# Shaping a nanobody against a DUF4160 protein

The target is a DUF4160 domain-containing protein from Pasteurellaceae: MPVILRFKGYVFFFYSNEGNPLEPAHIHVRNAESEAKFWLEPDISLARNDGFNSKELKEIFVIVETHRMQFTEAWYDYFS

The starting binder is a nanobody (VHH) of 112 residues: EVQLVESGGGLVQAGGSLRLSCVASGITISTHILAWYRQPPGNERDWVATIWRDVALYADSVKGRFTVSRDNAKNTLYLQMNSLEPEDTATYYCWDPKYGIWGQGTLVTVSS

Computed backbone of the complex, before any changes:
């Protein structure tokens, strides 16, 4: 389970075994109590939310957009 | 054509303050995520701050010292830099991640 970024108590990561067939590029994010999934392409969008409130989701969205290139490059490097 | 033009850089003593501007054309900054990056001499570009709507995020190294803001009427992004330190010396860029557009940069030199 590679961790790509830790920021503001959030951990952004991939699951090592991303399906067969491989899903479109995405990033998982968690803190102590909550987890979400965001699609990275074609645009950043929420795929699933387990426990984050709207303020947290807005903040996470901005983090994912800020680091979009880092996350996308890491995805293709890891799952190529 | 989308363009981002930074200004306001210069030489400042440690502990001083400086405000950078990034004037955008070809986009409306109120609807975009916009960010400041900096490139210290001989190093890669580092993220500094991002703003979208009412959300502002900062790198740990600048939190509490720098403030990102914008003036929608002037289509301008700002970076207020306070309590400057020599390690803040860098070329500062504004960045629109949606279009992958960088400005040309403005040099900030912080002397000890």
């Amino acid at each position: 389970m590679p961790v790509i970024l830790r920021f503001k108590g959030y951990v952004f990561f991939f699951y090592s075994n991303e399906g067969n067939p491989l899903e479109p590029a995405h990033i998982h994010v968690r803190n102590a109590e909550s987890e979400a999934k965001f699609w990275l392409e074609p645009d950043i969008s929420l795929a699933r939310n387990d426990g984050f409130n709207s303020k947290e989701l807005k903040e996470i969205f901005v983090i994912v957009e800020t680091h979009r290139m880092q996350f996308t490059e890491a995805w293709y490097d890891y799952f190529s | 054509e989308v363009q981002l033009v930074e200004s306001g850089g210069g030489l400042v003593q440690a502990g001083g303050s400086l405000r950078l501007s990034c004037v955008a054309s070809g986009i409306t900054i109120s609807t975009h995520i916009l960010a400041w990056y900096r490139q210290p001499p001989g190093n890669e570009r580092d993220w500094v701050a991002t703003i979208w709507r009412d959300v502002a995020l900062y790198a740990d190294s600048v939190k509490g010292r720098f403030t990102v803001s914008r003036d929608n009427a002037k289509n301008t992004l700002y970076l207020q830099m306070n309590s400057l330190e020599p390690e803040d010396t860098a070329t500062y860029y504004c960045w629109d991640p949606k279009y992958g557009i960088w400005g040309q940069g403005t040099l900030v030199t912080v002397s000890s």

Numbering is sequential along each chain, not by an antibody scheme. The site is mainly a helical stretch of the target, K58 to R68, together with F7 from a strand. Its hydrophobic F7, F61, V62 and I63 lie among polar and charged neighbors. The nanobody meets this surface chiefly through CDR2, with help from CDR1, CDR3 and the framework, whose W47 rests against target F7, T66 and H67.

All structures and binding effects here are computed, and only experiments could confirm them.

## Round 1: W52V

Binder W52, in CDR2, lies against target K58, F61 and V62. With valine there, predicted binding is much weaker, and the starting design remains the running best. No reliable pose emerges. Valine is probably too small to cover the stretch of helix that the indole ring spans.

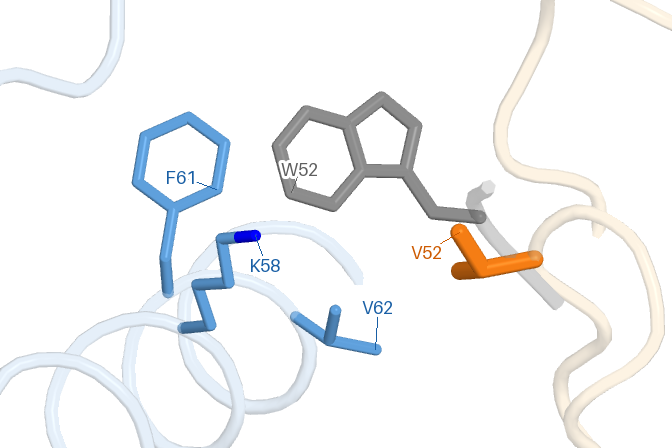
W52V beside target K58, F61 and V62, with the old side chain gray, the new one orange and target residues blue. In every panel, a dashed line is a polar contact in that particular model; the text counts only contacts that most of the models share.

## Round 2: I33V, W52D and D54L

In CDR1, binder I33 touches target F61 and E65. In CDR2, W52 covers target K58, F61 and V62, while D54 forms a salt bridge with that lysine. Together the changes are predicted to destabilize the complex severely, and they are dropped. The variant cannot be placed with confidence. Putting a small, charged aspartate on a hydrophobic patch is a plausible cause, but all three changes may contribute.

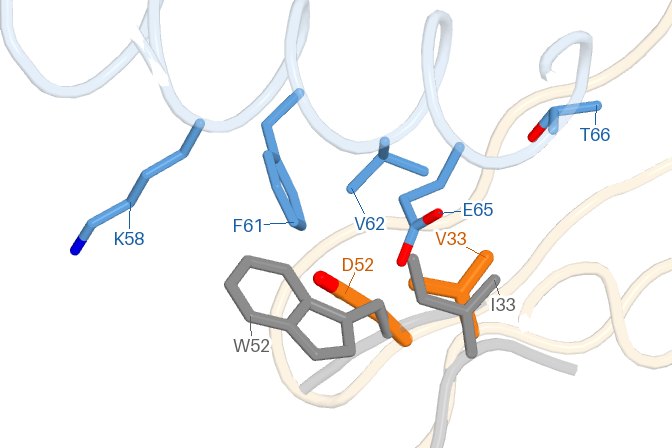
W52D and I33V near target K58, F61, V62, E65 and T66.

## Round 3: D54P

Proline replaces binder D54, the CDR2 partner of target K58. The predicted effect is negative, so aspartate stays. The pose is uncertain. Proline cannot form the salt bridge, but it also restricts the backbone and lacks an amide hydrogen, so the cost may lie in the shape of the loop.

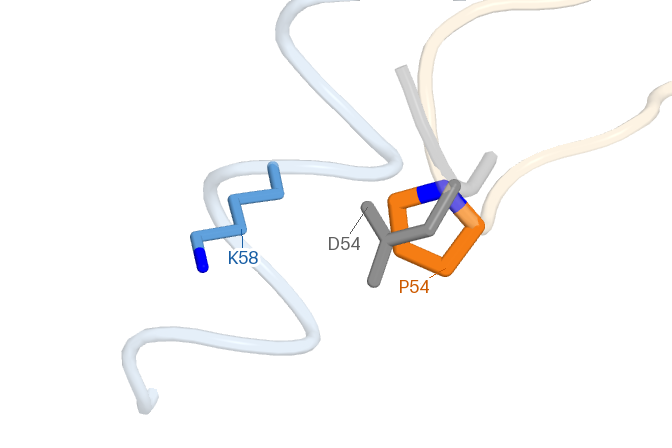
D54P with target K58.

## Round 4: W95A

Binder W95, in CDR3, leans on target M69. The alanine variant is predicted to bind more tightly and becomes the running best. A95 makes no lasting contact with the target, but binder K98 gains a backbone hydrogen bond to target R68. Removing the bulky ring may let CDR3 settle more comfortably: a residue that touches the target is not necessarily helping.

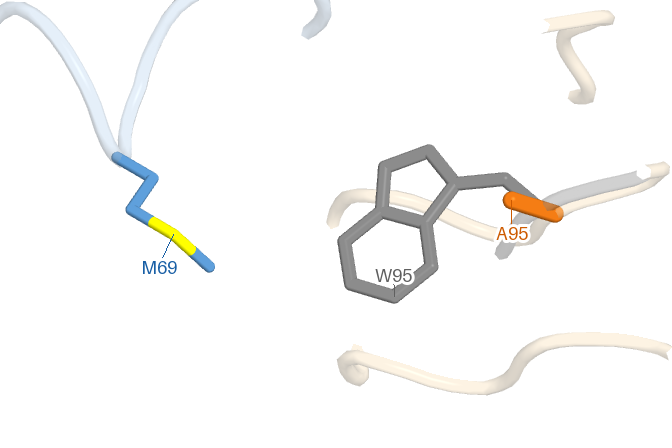
W95A with target M69.

## Round 5: W52Y, V55K and L57G

All three positions belong to CDR2. W52 contacts target K58, F61 and V62; binder V55 contacts target K58 and V62; and binder L57 contacts target F7, K8, V62 and I63. The combination is far inferior by the score and is discarded. It yields no dependable pose. Glycine strips away a hydrophobic side chain, lysine may repel target K58, and tyrosine reshapes the aromatic surface, but this round cannot separate their effects.

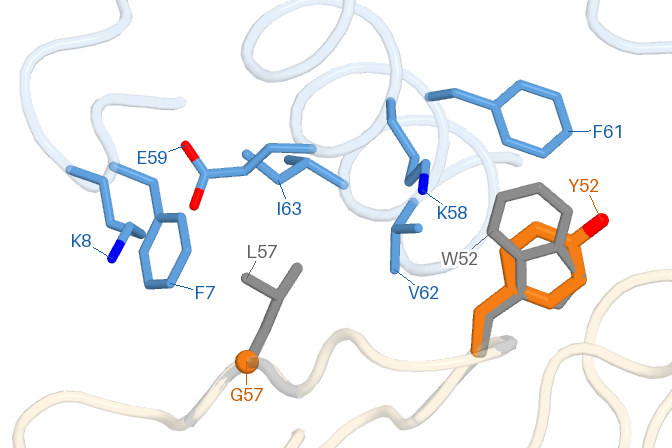
L57G and W52Y, laid onto the earlier design's pose, near target F7, K58, F61, V62 and I63.

## Round 6: T50N, L57V and K98Q

In CDR2, T50 touches target V62 and hydrogen-bonds to T66, while binder L57 reaches target F7, K8, V62 and I63. In CDR3, K98 has its backbone hydrogen bond to target R68. This variant is predicted to bind much more weakly, and none of its changes is kept. Its placement is unresolved. Asparagine may fit poorly, valine may fall short, or the lost positive charge may matter.

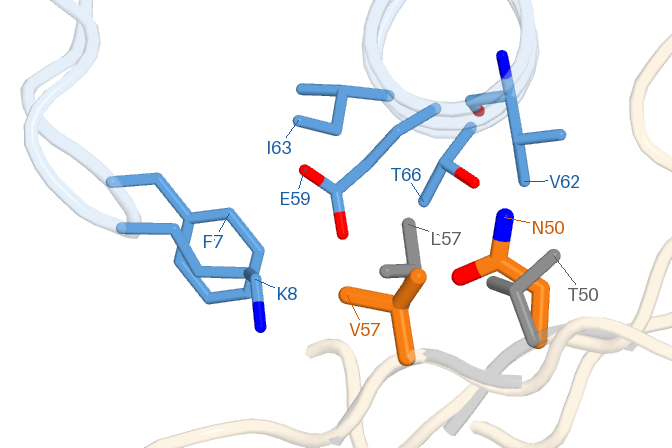
L57V and T50N, superimposed on the earlier design's pose, near target F7, K8, V62, I63 and T66.

## Round 7: W52Y

Tyrosine alone now replaces binder W52, over target K58, F61 and V62. Predicted binding is far weaker, so tryptophan remains. No convincing pose is found. An aromatic ring is apparently not enough: tyrosine offers less surface than tryptophan and adds a hydroxyl that may be awkward to accommodate.

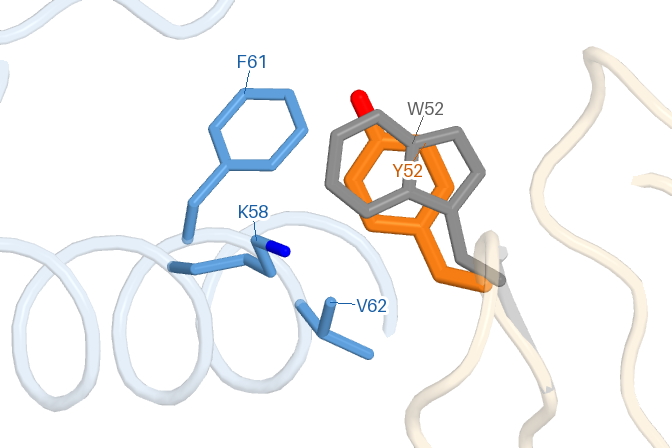
W52Y, laid onto the earlier design's pose, with target K58, F61 and V62.

## Round 8: T50S

Binder T50 combines a contact with target V62 and a hydrogen bond to target T66. Serine leaves predicted binding essentially unchanged, and the running best keeps threonine.

S50 preserves the hydrogen bond but loses the V62 contact. Elsewhere, binder I33, L57 and P97 pick up contacts with target V62, E59 and E65, respectively. The hydroxyl may be the useful part of threonine, with its methyl group either dispensable or compensated for by those adjustments.

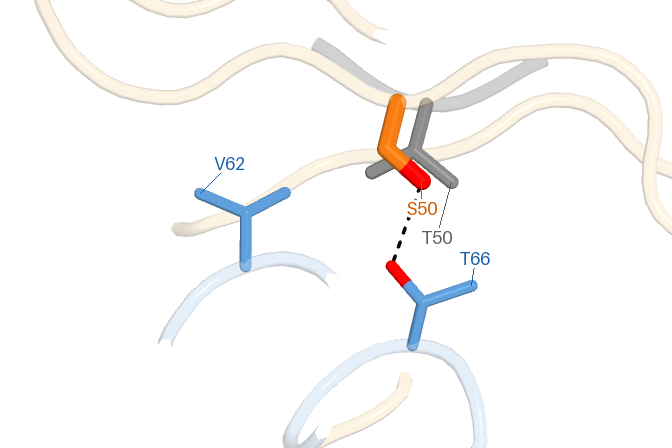
T50S beside target V62 and T66.

## Round 9: L57I

Binder L57, against target F7, K8, V62 and I63, changes to its isomer. Isoleucine is predicted to stabilize the complex and joins W95A in the running best.

I57 keeps target F7, V62 and I63 but no longer touches K8. The hydrogen bonds from binder Y37 to the target T66 backbone and from binder K98 to target R68 also disappear. The contacts alone do not explain the gain. Branching closer to the backbone may simply suit this hydrophobic patch better.

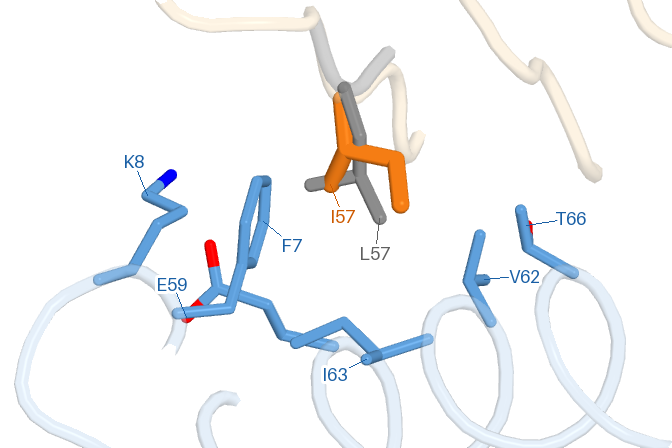
L57I among target F7, K8, E59, V62, I63 and T66.

## Round 10: W52Y

The tyrosine change returns, now alongside I57, with binder W52 still lying on target K58, F61 and V62. The predicted effect is strongly negative, and the change is rejected. Again there is no trustworthy pose, suggesting that the preference for tryptophan holds with either leucine or isoleucine at position 57.

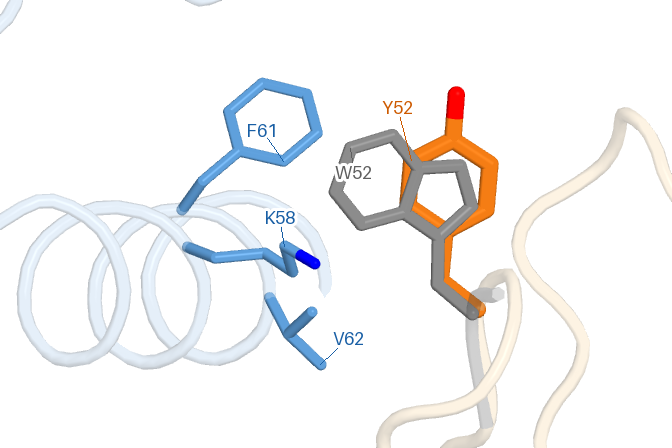
W52Y, superimposed on the earlier design's pose, beside target K58, F61 and V62.

## Round 11: W52F, I57L and Y58M

Within CDR2, W52 covers target K58, F61 and V62, binder I57 meets target F7, V62 and I63, and binder Y58 only grazes F7. The variant is predicted to bind more weakly, leaving the running best as it is.

F52 retains only target V62. Binder L57 adds target E59, and M58 remains marginal. Binder Y37 regains its hydrogen bond to the target T66 backbone, while binder R53 and K98 touch target K58 and E65, respectively. Reduced coverage by the smaller ring is a likely cost, though undoing the favorable L57I change may matter too.

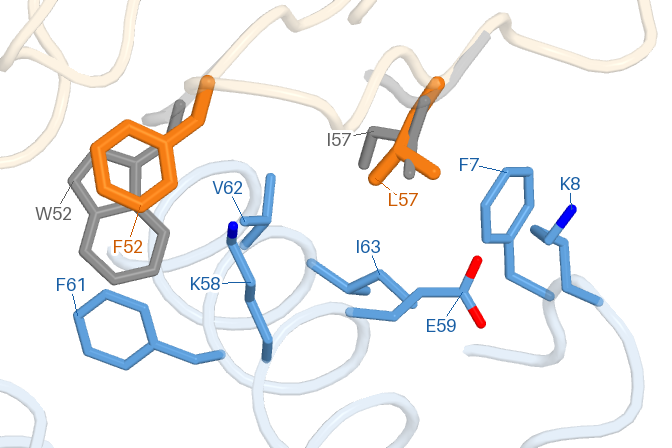
I57L and W52F near target F7, K58, E59, F61, V62 and I63.

## Round 12: I57M

Methionine replaces binder I57 against target F7, V62 and I63. It is predicted to destabilize the complex greatly, so isoleucine stays. The binder finds no well-defined position. Hydrophobicity alone seems insufficient here: a longer, flexible chain may fit less well than branched isoleucine or leucine.

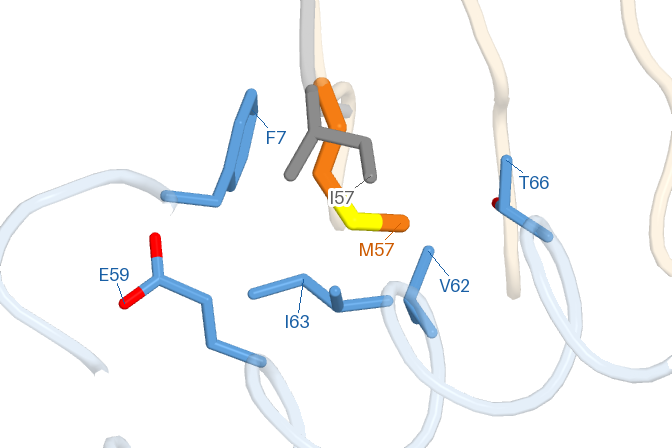
I57M, laid onto the earlier design's pose, with target F7, E59, V62, I63 and T66.

## Round 13: Y58F

Binder Y58, in CDR2, makes only glancing contact with target F7. The predicted effect of phenylalanine is about neutral, and tyrosine is retained. F58 is just as peripheral, so the hydroxyl probably contributes little to the interface.

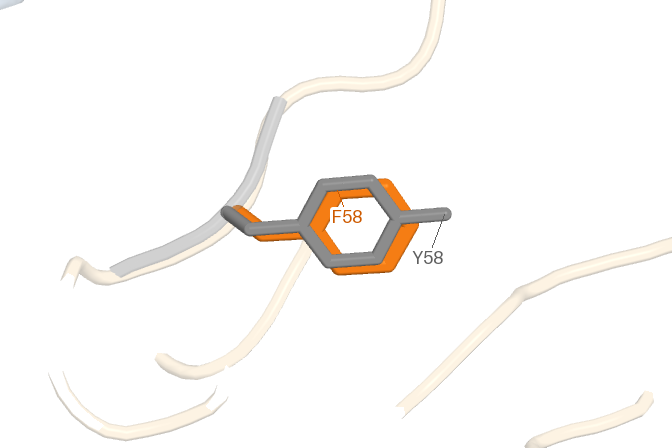
Y58F, with no target residue near enough to be drawn.

## Round 14: I33L, V55I and P97A

Each CDR receives a change. Binder I33 touches target F61 and E65, binder V55 now touches target K58, E59 and V62, and binder P97 has no persistent target contact. The variant is superior by the score, and all three changes enter the running best.

L33 trades target F61 for V62 while keeping E65. Binder I55 has the same partners as the valine, and A97 still makes no steady contact. The salt bridge from binder D54 to target K58 is lost, so it appears dispensable in this design. Snugger packing around target V62 could explain the gain, as could a freer CDR3 backbone, but no single change can be credited.

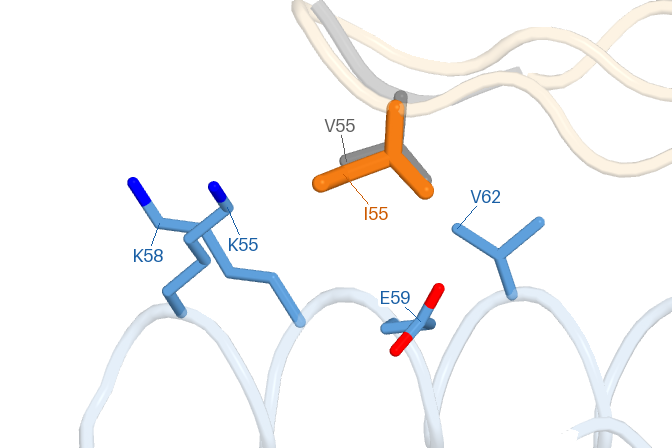
V55I beside target K55, K58, E59 and V62.

## Round 15: K98F

In the running best, K98 of CDR3 forms a salt bridge with D43, in a target loop. With phenylalanine, predicted binding is much weaker, and lysine is kept. No reliable pose results. The ring cannot pair with aspartate and is probably ill suited to this charged edge of the site.

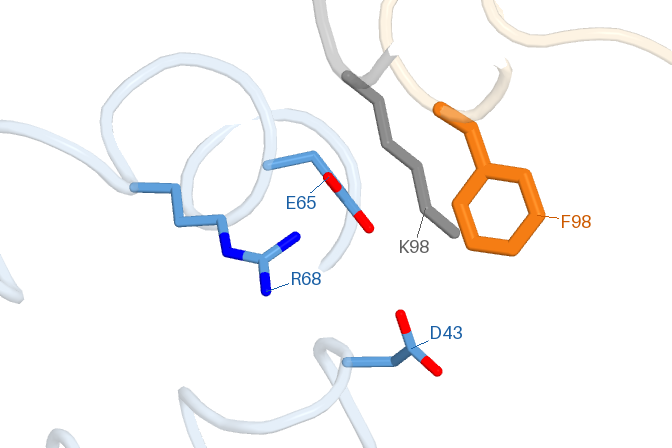
K98F near target D43, E65 and R68.

## Round 16: I55T

Binder I55 rests against target K58, E59 and V62. Threonine is inferior by the score and is not adopted. T55 keeps target E59 and V62 but loses K58. That lysine also loses its contact with binder W52 and is no longer close to the like charge of binder R53. The smaller, more polar side chain probably gives up more in packing than any reduced repulsion returns.

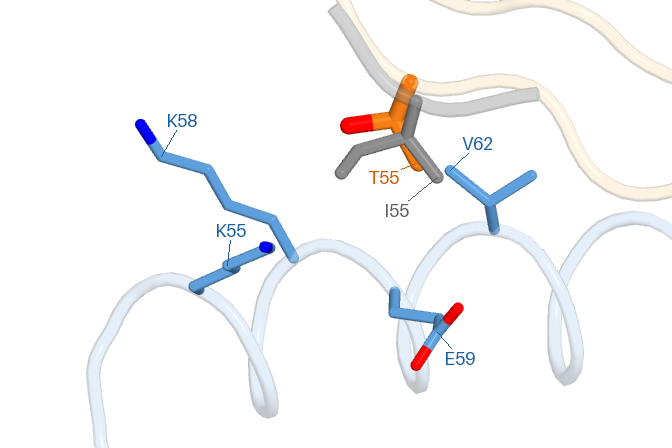
I55T beside target K55, K58, E59 and V62.

## The resulting design

The overall best is the design from round 14, carrying I33L, V55I, L57I, W95A and P97A. It is predicted to bind far more tightly than the start, with a confidently modelled interface.

Its sequence is: EVQLVESGGGLVQAGGSLRLSCVASGITISTHLLAWYRQPPGNERDWVATIWRDIAIYADSVKGRFTVSRDNAKNTLYLQMNSLEPEDTATYYCADAKYGIWGQGTLVTVSS

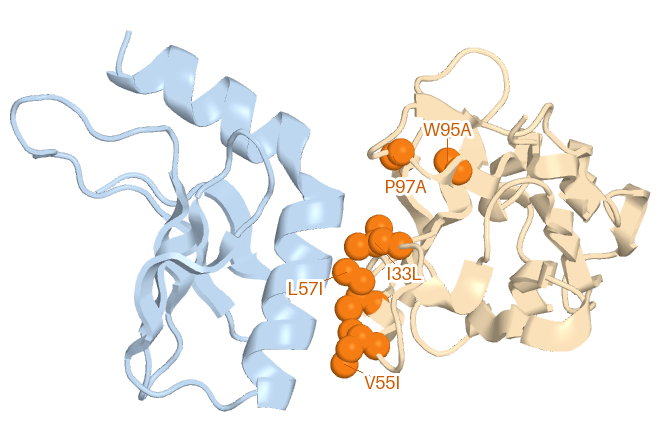
The final complex, with the target pale blue, the binder pale orange and side chains that differ from the start shown as orange spheres.

## What this target wants

The predictions favor a closely fitted hydrophobic surface around target V62, supplied mainly by CDR2. Binder position 52 prefers tryptophan, spanning target K58, F61 and V62. Position 57 does best with isoleucine against target F7, V62 and I63, and position 55 favors a branched nonpolar residue. Binder L33 and framework W47 complete this surface, although L33 is never tested alone and W47 is never varied.

Polar contacts accompany that core: a small hydroxyl-bearing residue at binder position 50 for target T66, and lysine at 98 for target D43. Alanine is favored over tryptophan at binder position 95, while binder position 58 accepts tyrosine or phenylalanine.

The predictions argue against smaller residues at binder position 52, even tyrosine, and against proline at 54, threonine at 55, methionine at 57 and phenylalanine at 98. Side-chain shape appears to matter more here than simply adding contacts.